A serine at the start of a helix, flanked by an aspartate and a methionine, marks the binding site on this carrier domain-containing protein from Chromatiales. Valines and leucines continue along the helix, and an acidic stretch lies alongside.

The target sequence is: MSEAADSVIFDDVRQTVISTLGLDVQSARLTADSPLLGALPELDSMGVVLLLTALEDHFDLVLSDDEIDSAWFETLGTLTLAIESRLPY

The binder is a nanobody that starts as: DVQLVESGGGLVQPGGSLRLSCAASGFTFSLYVMGWFRQAPGKEREFIGSIFPSNSLIFYAVSEKGRFTISRDNSKNTLYLQMNSLRPEDTAVYYCAALSRDYPGVEYQYWGQGTLVTVSS

Predicted structure:
Amino acid sequence: MSEAADSVIFDDVRQTVISTLGLDVQSARLTADSPLLGALPELDSMGVVLLLTALEDHFDLVLSDDEIDSAWFETLGTLTLAIESRLPY
Amino acid sequence: DVQLVESGGGLVQPGGSLRLSCAASGFTFSLYVMGWFRQAPGKEREFIGSIFPSNSLIFYAVSEKGRFTISRDNSKNTLYLQMNSLRPEDTAVYYCAALSRDYPGVEYQYWGQGTLVTVSS
């Protein structure tokens, strides 16, 4: 499976996506390969900003908007790895 | 003082093109998500699209149908809107705005005064 699915934070990132975007629990069978940007109508301009804010709050991070890249939002896995790479430990 | 100043509006024939600019000052432009909006007479303000500081993440309202292109030049503190294939329905005052993620929430905090685009046959 993908390395993102093995990340210790994967379930936390997945749950943050679900709760922030108000996704249906049944549709919350997101995997590391699940596409995000372009696949979730809830993930529009405001949705991205709200999700980033929620991730900052959950992981106690600061994410400057100038470092945010569309590649982060290709899949749940790419988002997980992007956040993991910015954790202090 | 924060200022957003739109320019480039004017009278254009249907099918024509215009390029709008938004000059920003008084805040760190390169850290803000920027948006374009428009308001036709008697209508609600309408979202056109937004662009993140990196230029890699751009959102467009479904209704614009690929005729508009948003860009920014962080070195010049300037936001752009290229409008092609203009129609009379595009007649409106066009506004730029800066999105704030400051406490207590997320909202477009800074707004320009607008530039008028008139598309007439």

All structures here are modeled, so read every effect on binding as a prediction, not a measurement. Numbering is sequential along each chain and follows no antibody scheme.

At the start, the binder's CDR2 loop hydrogen-bonds to that target serine, Ser45, through Ser50, while its Phe52 and Phe59 cover hydrophobic surface nearby. In CDR3, Leu99 and Val106 lie against the same helix and Arg101 reaches the acidic stretch. Every mutation is in the binder, and each mutant is built from and compared with the reference, the best design so far.

Are Asn55→Glu and Val106→Leu together bad news for binding? Yes, predicted binding suffers. Asn55 has no steady contact in the reference, whereas Val106 nestles against target Met46, Val49 and Leu50. The mutant has no reliable modeled position. Added negative charge may suit this acidic target poorly, but neither mutation can be blamed alone.

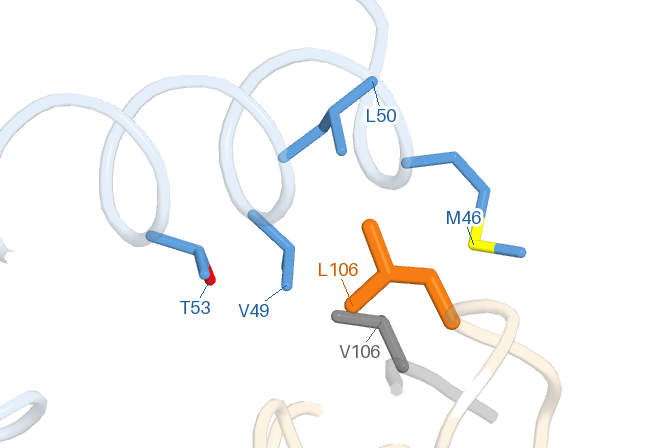
Val106→Leu beside target Met46, Val49, Leu50 and Thr53, with the old side chain gray, the new one orange and target residues blue. In every panel, a dashed line is a polar contact in that particular model; the text counts only contacts that most of the models share.

If Leu31→Ser and Val106→Leu go into the binder, is the complex more or less stable? It is predicted to be about equally stable, and the reference stays. Ser31 gives up leucine's packing on target Asp66 and only grazes Asp65, while Leu106 merely brushes target Met46. Binder Pro53, Leu99 and Arg101 also lose interactions, so the contacts do not explain the tie.

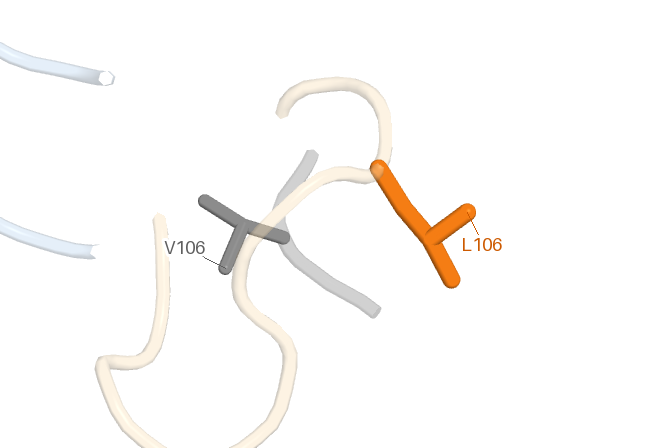
Val106→Leu, with the old binder laid onto the new pose and no target residue near enough to draw.

Is Arg101→His an upgrade over the reference? No, it is a predicted downgrade. Arginine forms salt bridges with target Glu56 and Asp65, hydrogen-bonds to Thr53 and the Leu63 backbone, and rests on Val49. The mutant cannot be placed with confidence. Histidine, shorter and mostly neutral, probably cannot span that network.

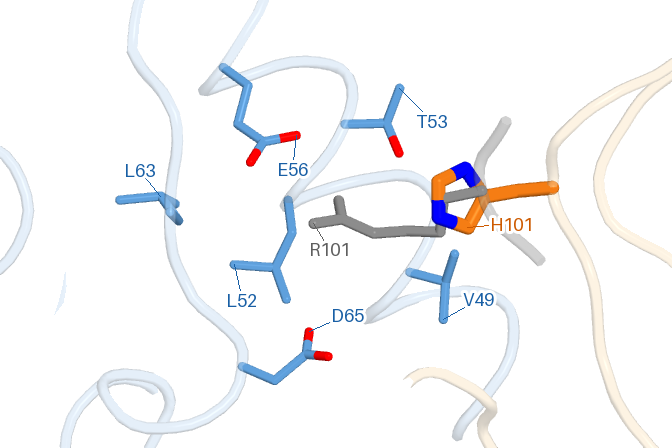
Arg101→His with target Val49, Leu52, Thr53, Glu56, Leu63 and Asp65.

Does Ser56→Leu spell trouble for binding? No, the prediction is neutral, and the mutation is not kept. Serine hydrogen-bonds to the backbone of target Ser70. Leucine bonds there through its own backbone and adds packing on target Asp69, but binder Leu31 and Pro53 lose touch with target Asp66. The gain and losses plausibly cancel.

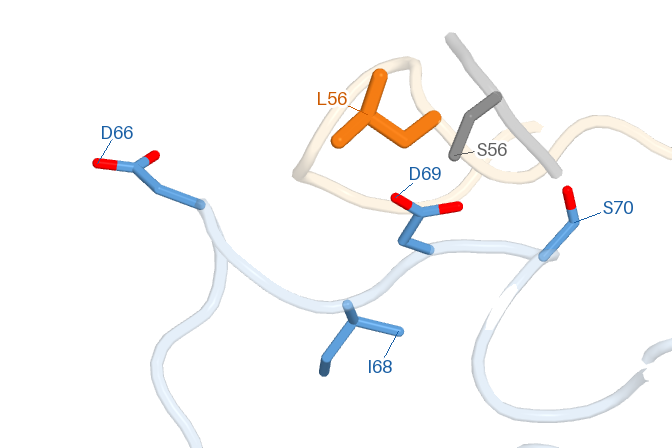
Ser56→Leu with target Asp66, Ile68, Asp69 and Ser70.

With Arg101→Lys and Val106→Ser, does the complex become more or less stable? Far less stable, by prediction, with no dependable pose. Lysine keeps the charge but lacks the broad guanidinium group suited to engaging target Glu56, Asp65 and the Leu63 backbone together. Serine puts a polar group where valine meets the hydrophobic helix. Either could contribute.

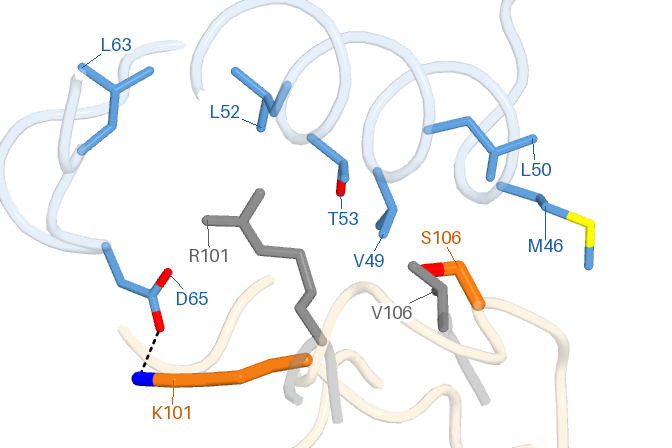
Arg101→Lys and Val106→Ser with target Met46, Val49, Leu50, Leu52, Thr53, Leu63 and Asp65.

Does Tyr108→Ile improve on the reference? No, it is a large predicted downgrade, and the binder's placement becomes uncertain. Tyrosine only skims target Ser45, so its contacts do not explain the drop. Its ring may support the shape of CDR3.

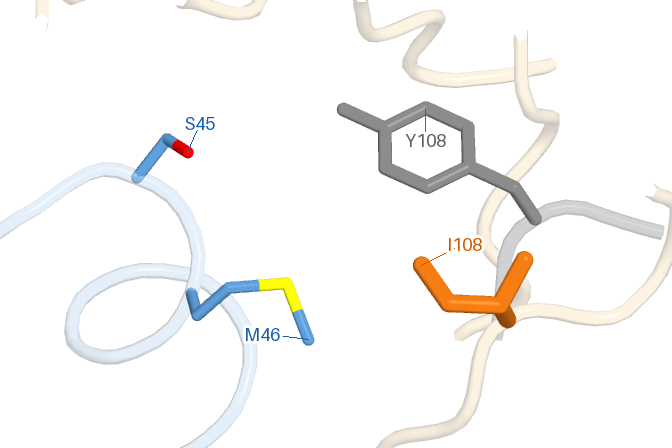
Tyr108→Ile with target Ser45 and Met46.

Is Ser54→Tyr bad news for binding? Yes, binding is expected to suffer. The small serine hydrogen-bonds to the backbone of target Ile68, and the mutant finds no convincing fit. An aromatic ring is probably too bulky for so close an approach to the main chain.

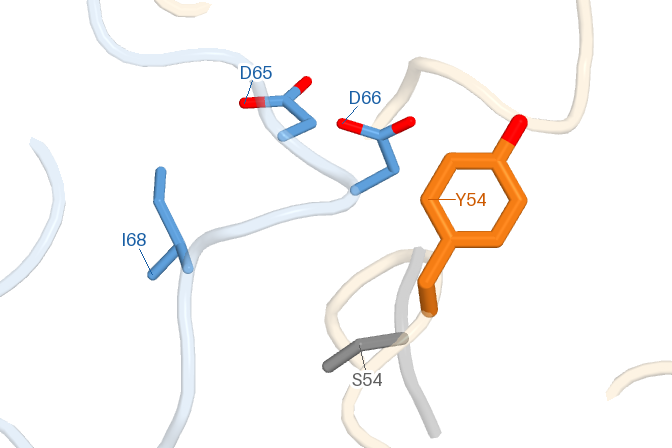
Ser54→Tyr with target Asp65, Asp66 and Ile68.

Do Ser54→Leu and Ser56→Lys make the complex more or less stable? Less stable, in the prediction, with the pose unresolved. The serines bond to the target backbone at Ile68 and Ser70, respectively. Leucine's side chain cannot hydrogen-bond, which makes position 54 a suspect, though lysine's effect is not separated out.

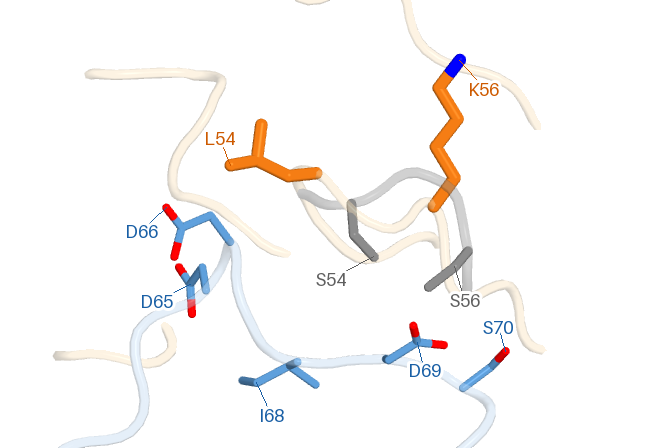
Ser54→Leu and Ser56→Lys with target Asp65, Asp66, Ile68, Asp69 and Ser70.

Is Ser30→Tyr with Leu57→Tyr an upgrade? No, it is a steep downgrade in predicted binding. In the reference, Ser30 hardly reaches target Asp66 and Leu57 leans on target Ser70. The larger rings may crowd the interface, but the mutant yields no trustworthy arrangement to check.

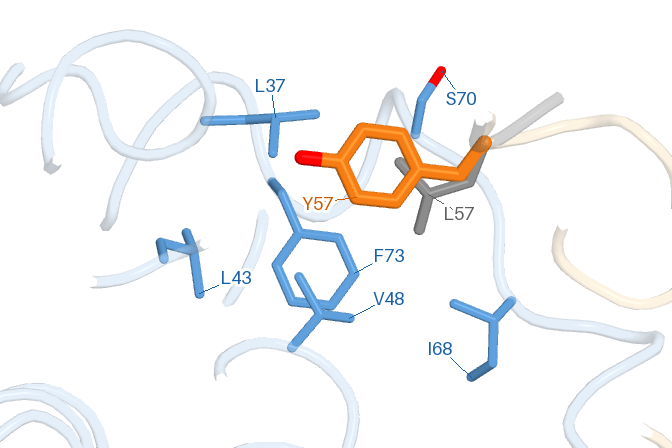
Leu57→Tyr, with the mutant laid onto the reference pose, beside target Leu37, Leu43, Val48, Ile68, Ser70 and Phe73.

Do Phe52→Leu and Ser54→Phe hurt binding? Yes, predicted binding suffers badly, and no clear pose emerges. Phe52 covers target Val48, Val49 and Ile68, a hydrophobic patch that leucine may fill less well. Phenylalanine at 54 also removes the hydroxyl beside the target's Ile68 backbone, so the costs may add up.

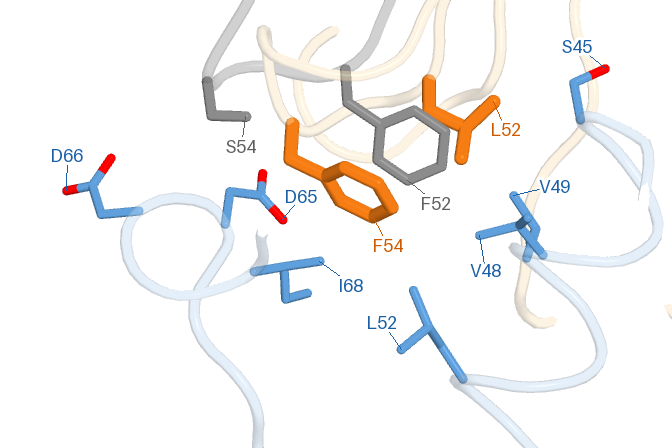
Phe52→Leu and Ser54→Phe with target Ser45, Val48, Val49, Leu52, Asp65, Asp66 and Ile68.

If the binder takes Leu31→Ile and Val106→Gly, is the complex more or less stable? It is computed to be less stable, with its geometry in doubt. Isoleucine reshapes the side chain that meets target Asp66, and glycine removes the one against target Met46, Val49 and Leu50. Lost packing and a looser loop are plausible causes.

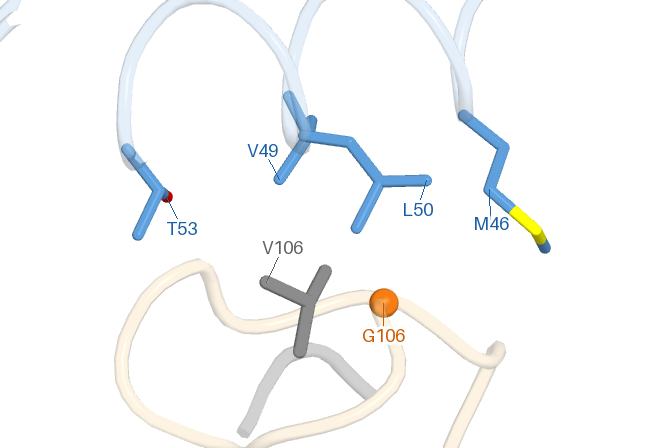
Val106→Gly with target Met46, Val49, Leu50 and Thr53.

Do Leu31→Ile, Pro53→Arg, Ser56→Gly and Val106→Tyr add up to an upgrade? No, they are a predicted downgrade. The original residues contact target Asp65, Asp66, Ser70 and the hydrophobic helix, and the mutant has no settled placement. Arginine near aspartates looks attractive, but losing proline and adding glycine may loosen CDR2, and tyrosine may be too large at 106.

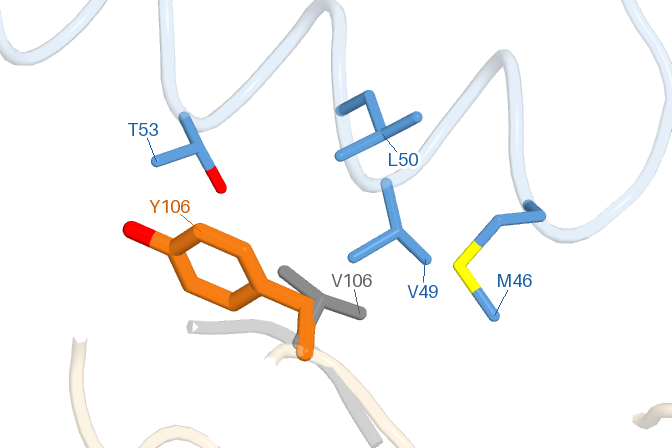
Val106→Tyr, with the mutant laid onto the reference pose, beside target Met46, Val49, Leu50 and Thr53.

Is Asp102→Arg bad news for binding? No, good news: predicted binding rises sharply, and this mutant becomes the reference. Aspartate has no steady target contact, whereas arginine forms a salt bridge with target Asp65. The charge reversal probably turns repulsion into attraction. Binder Ser56 gains a hydrogen bond to target Asp69, and binder Arg101 trades its bond to target Thr53 for packing on Leu52. Binder Leu31 and Pro53 let go of target Asp66.

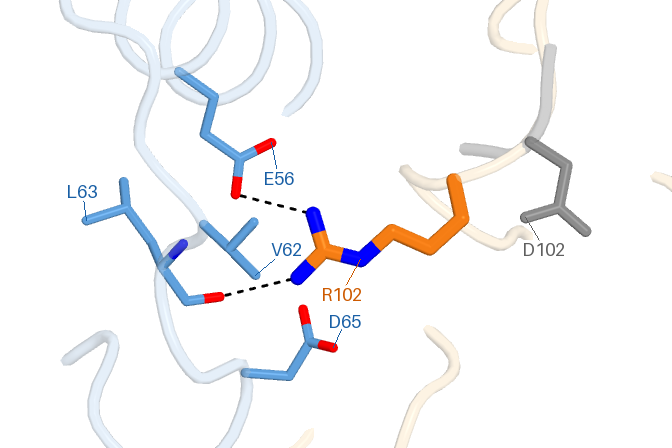
Asp102→Arg with target Glu56, Val62, Leu63 and Asp65.

With Val33→Ile and Leu99→Phe added, is the complex more or less stable? More stable, by prediction, and both join the reference. Position 33 only grazes target Val49 before and after. Leu99 by now touches target Met46 and Val49, while Phe99 rests on Val49 alone. Binder Leu31 and Pro53 regain target Asp66, binder Phe52 exchanges target Val49 for Ile68, and binder Val106 loses target Leu50. Larger hydrophobic side chains may seat the helix better, though the contacts offer no simple explanation and neither mutation earns sole credit.

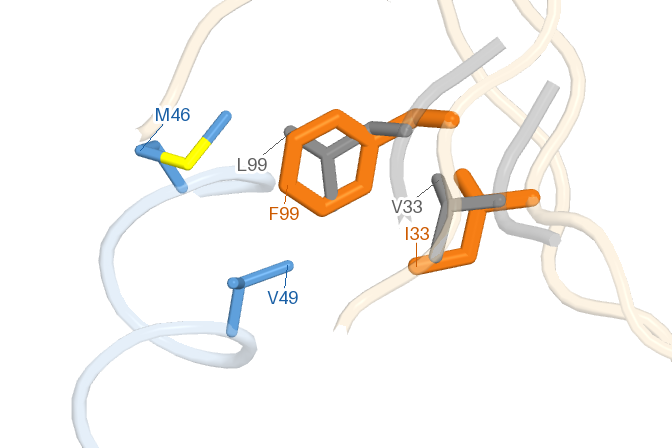
Leu99→Phe and Val33→Ile with target Met46 and Val49.

Are Leu31→Asn and Ser54→Asn an upgrade over this reference? No, they are a predicted downgrade and are set aside. Asn54 keeps the hydrogen bond to the target's Ile68 backbone and also reaches the Asp66 backbone. Asn31, however, gives up packing on target Asp66 and scarcely meets Asp65, while binder Phe52 leaves target Ile68. The lost packing may outweigh the added bond.

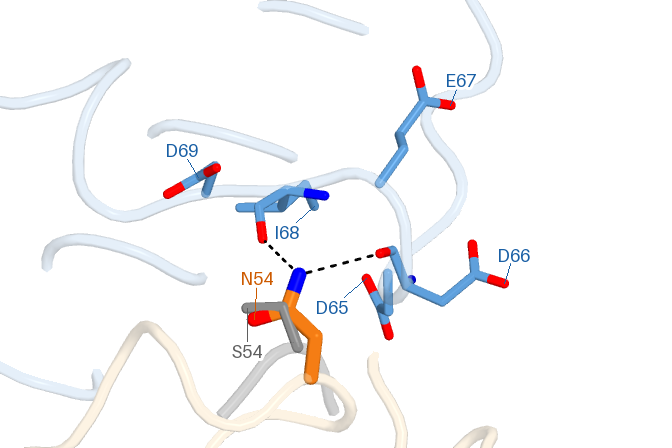
Ser54→Asn with target Asp65, Asp66, Glu67, Ile68 and Asp69.

Do Pro53→Ala, Ser54→Asn, Tyr103→Leu and Val106→Leu spell trouble for binding? No, predicted binding rises, and all are kept. Ala53 retains proline's contact with target Asp65 but not Asp66, and Asn54 preserves the bond to the target's Ile68 backbone. Position 103 has no steady contact either way. Leu106 reaches target Leu50 as well as Met46, where valine now touches only Met46. Binder Arg102 gains a bond to the target's Leu63 backbone, while binder Phe52 loses target Ile68. Leucine's reach may help, but Leu106 and Asn54 also appear in mutants that bring no gain, so their value may depend on the surrounding residues.

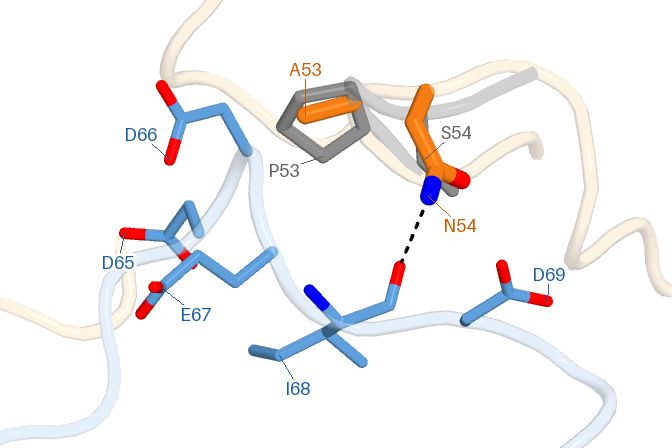
Ser54→Asn and Pro53→Ala with target Asp65, Asp66, Glu67, Ile68 and Asp69.

This mutant is the best overall, with a confidently modeled interface and far better predicted binding than the start. It carries Val33→Ile, Pro53→Ala, Ser54→Asn, Leu99→Phe, Asp102→Arg, Tyr103→Leu and Val106→Leu.

Its sequence is: DVQLVESGGGLVQPGGSLRLSCAASGFTFSLYIMGWFRQAPGKEREFIGSIFANNSLIFYAVSEKGRFTISRDNSKNTLYLQMNSLRPEDTAVYYCAAFSRRLPGLEYQYWGQGTLVTVSS

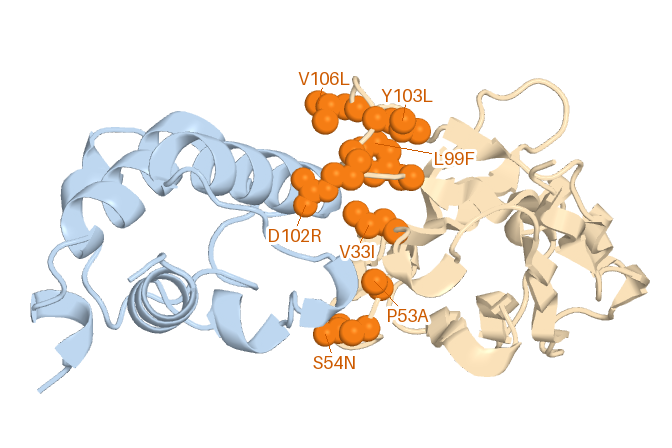
The whole final complex, with the target pale blue, the binder pale orange and side chains that differ from the start as orange spheres.

The predictions favor a binder that meets the target's acidic stretch with arginines at 101 and 102, which between them engage target Glu56, Asp65 and the Leu63 backbone. Arginine at 102 is the only gain traced to a single mutation. The target's hydrophobic surface, spanning Leu37, Met46, Val48, Val49 and Leu50, is best covered by binder Phe52, Leu57, Phe59, Phe99, Leu106 and Tyr108. Compact polar residues at binder positions 50, 54 and 56 supply hydrogen bonds to target Ser45 and the stretch from Ile68 to Ser70, though 56 also tolerates leucine.

In the binder, the predictions disfavor aspartate at 102, histidine at 101, isoleucine at 108 and a bulky ring at 54. Less certainly, because these mutations come in combinations, they also advise against lysine at 101, leucine at 52 or 54, tyrosines at 30 and 57, and glycine, serine or tyrosine at 106.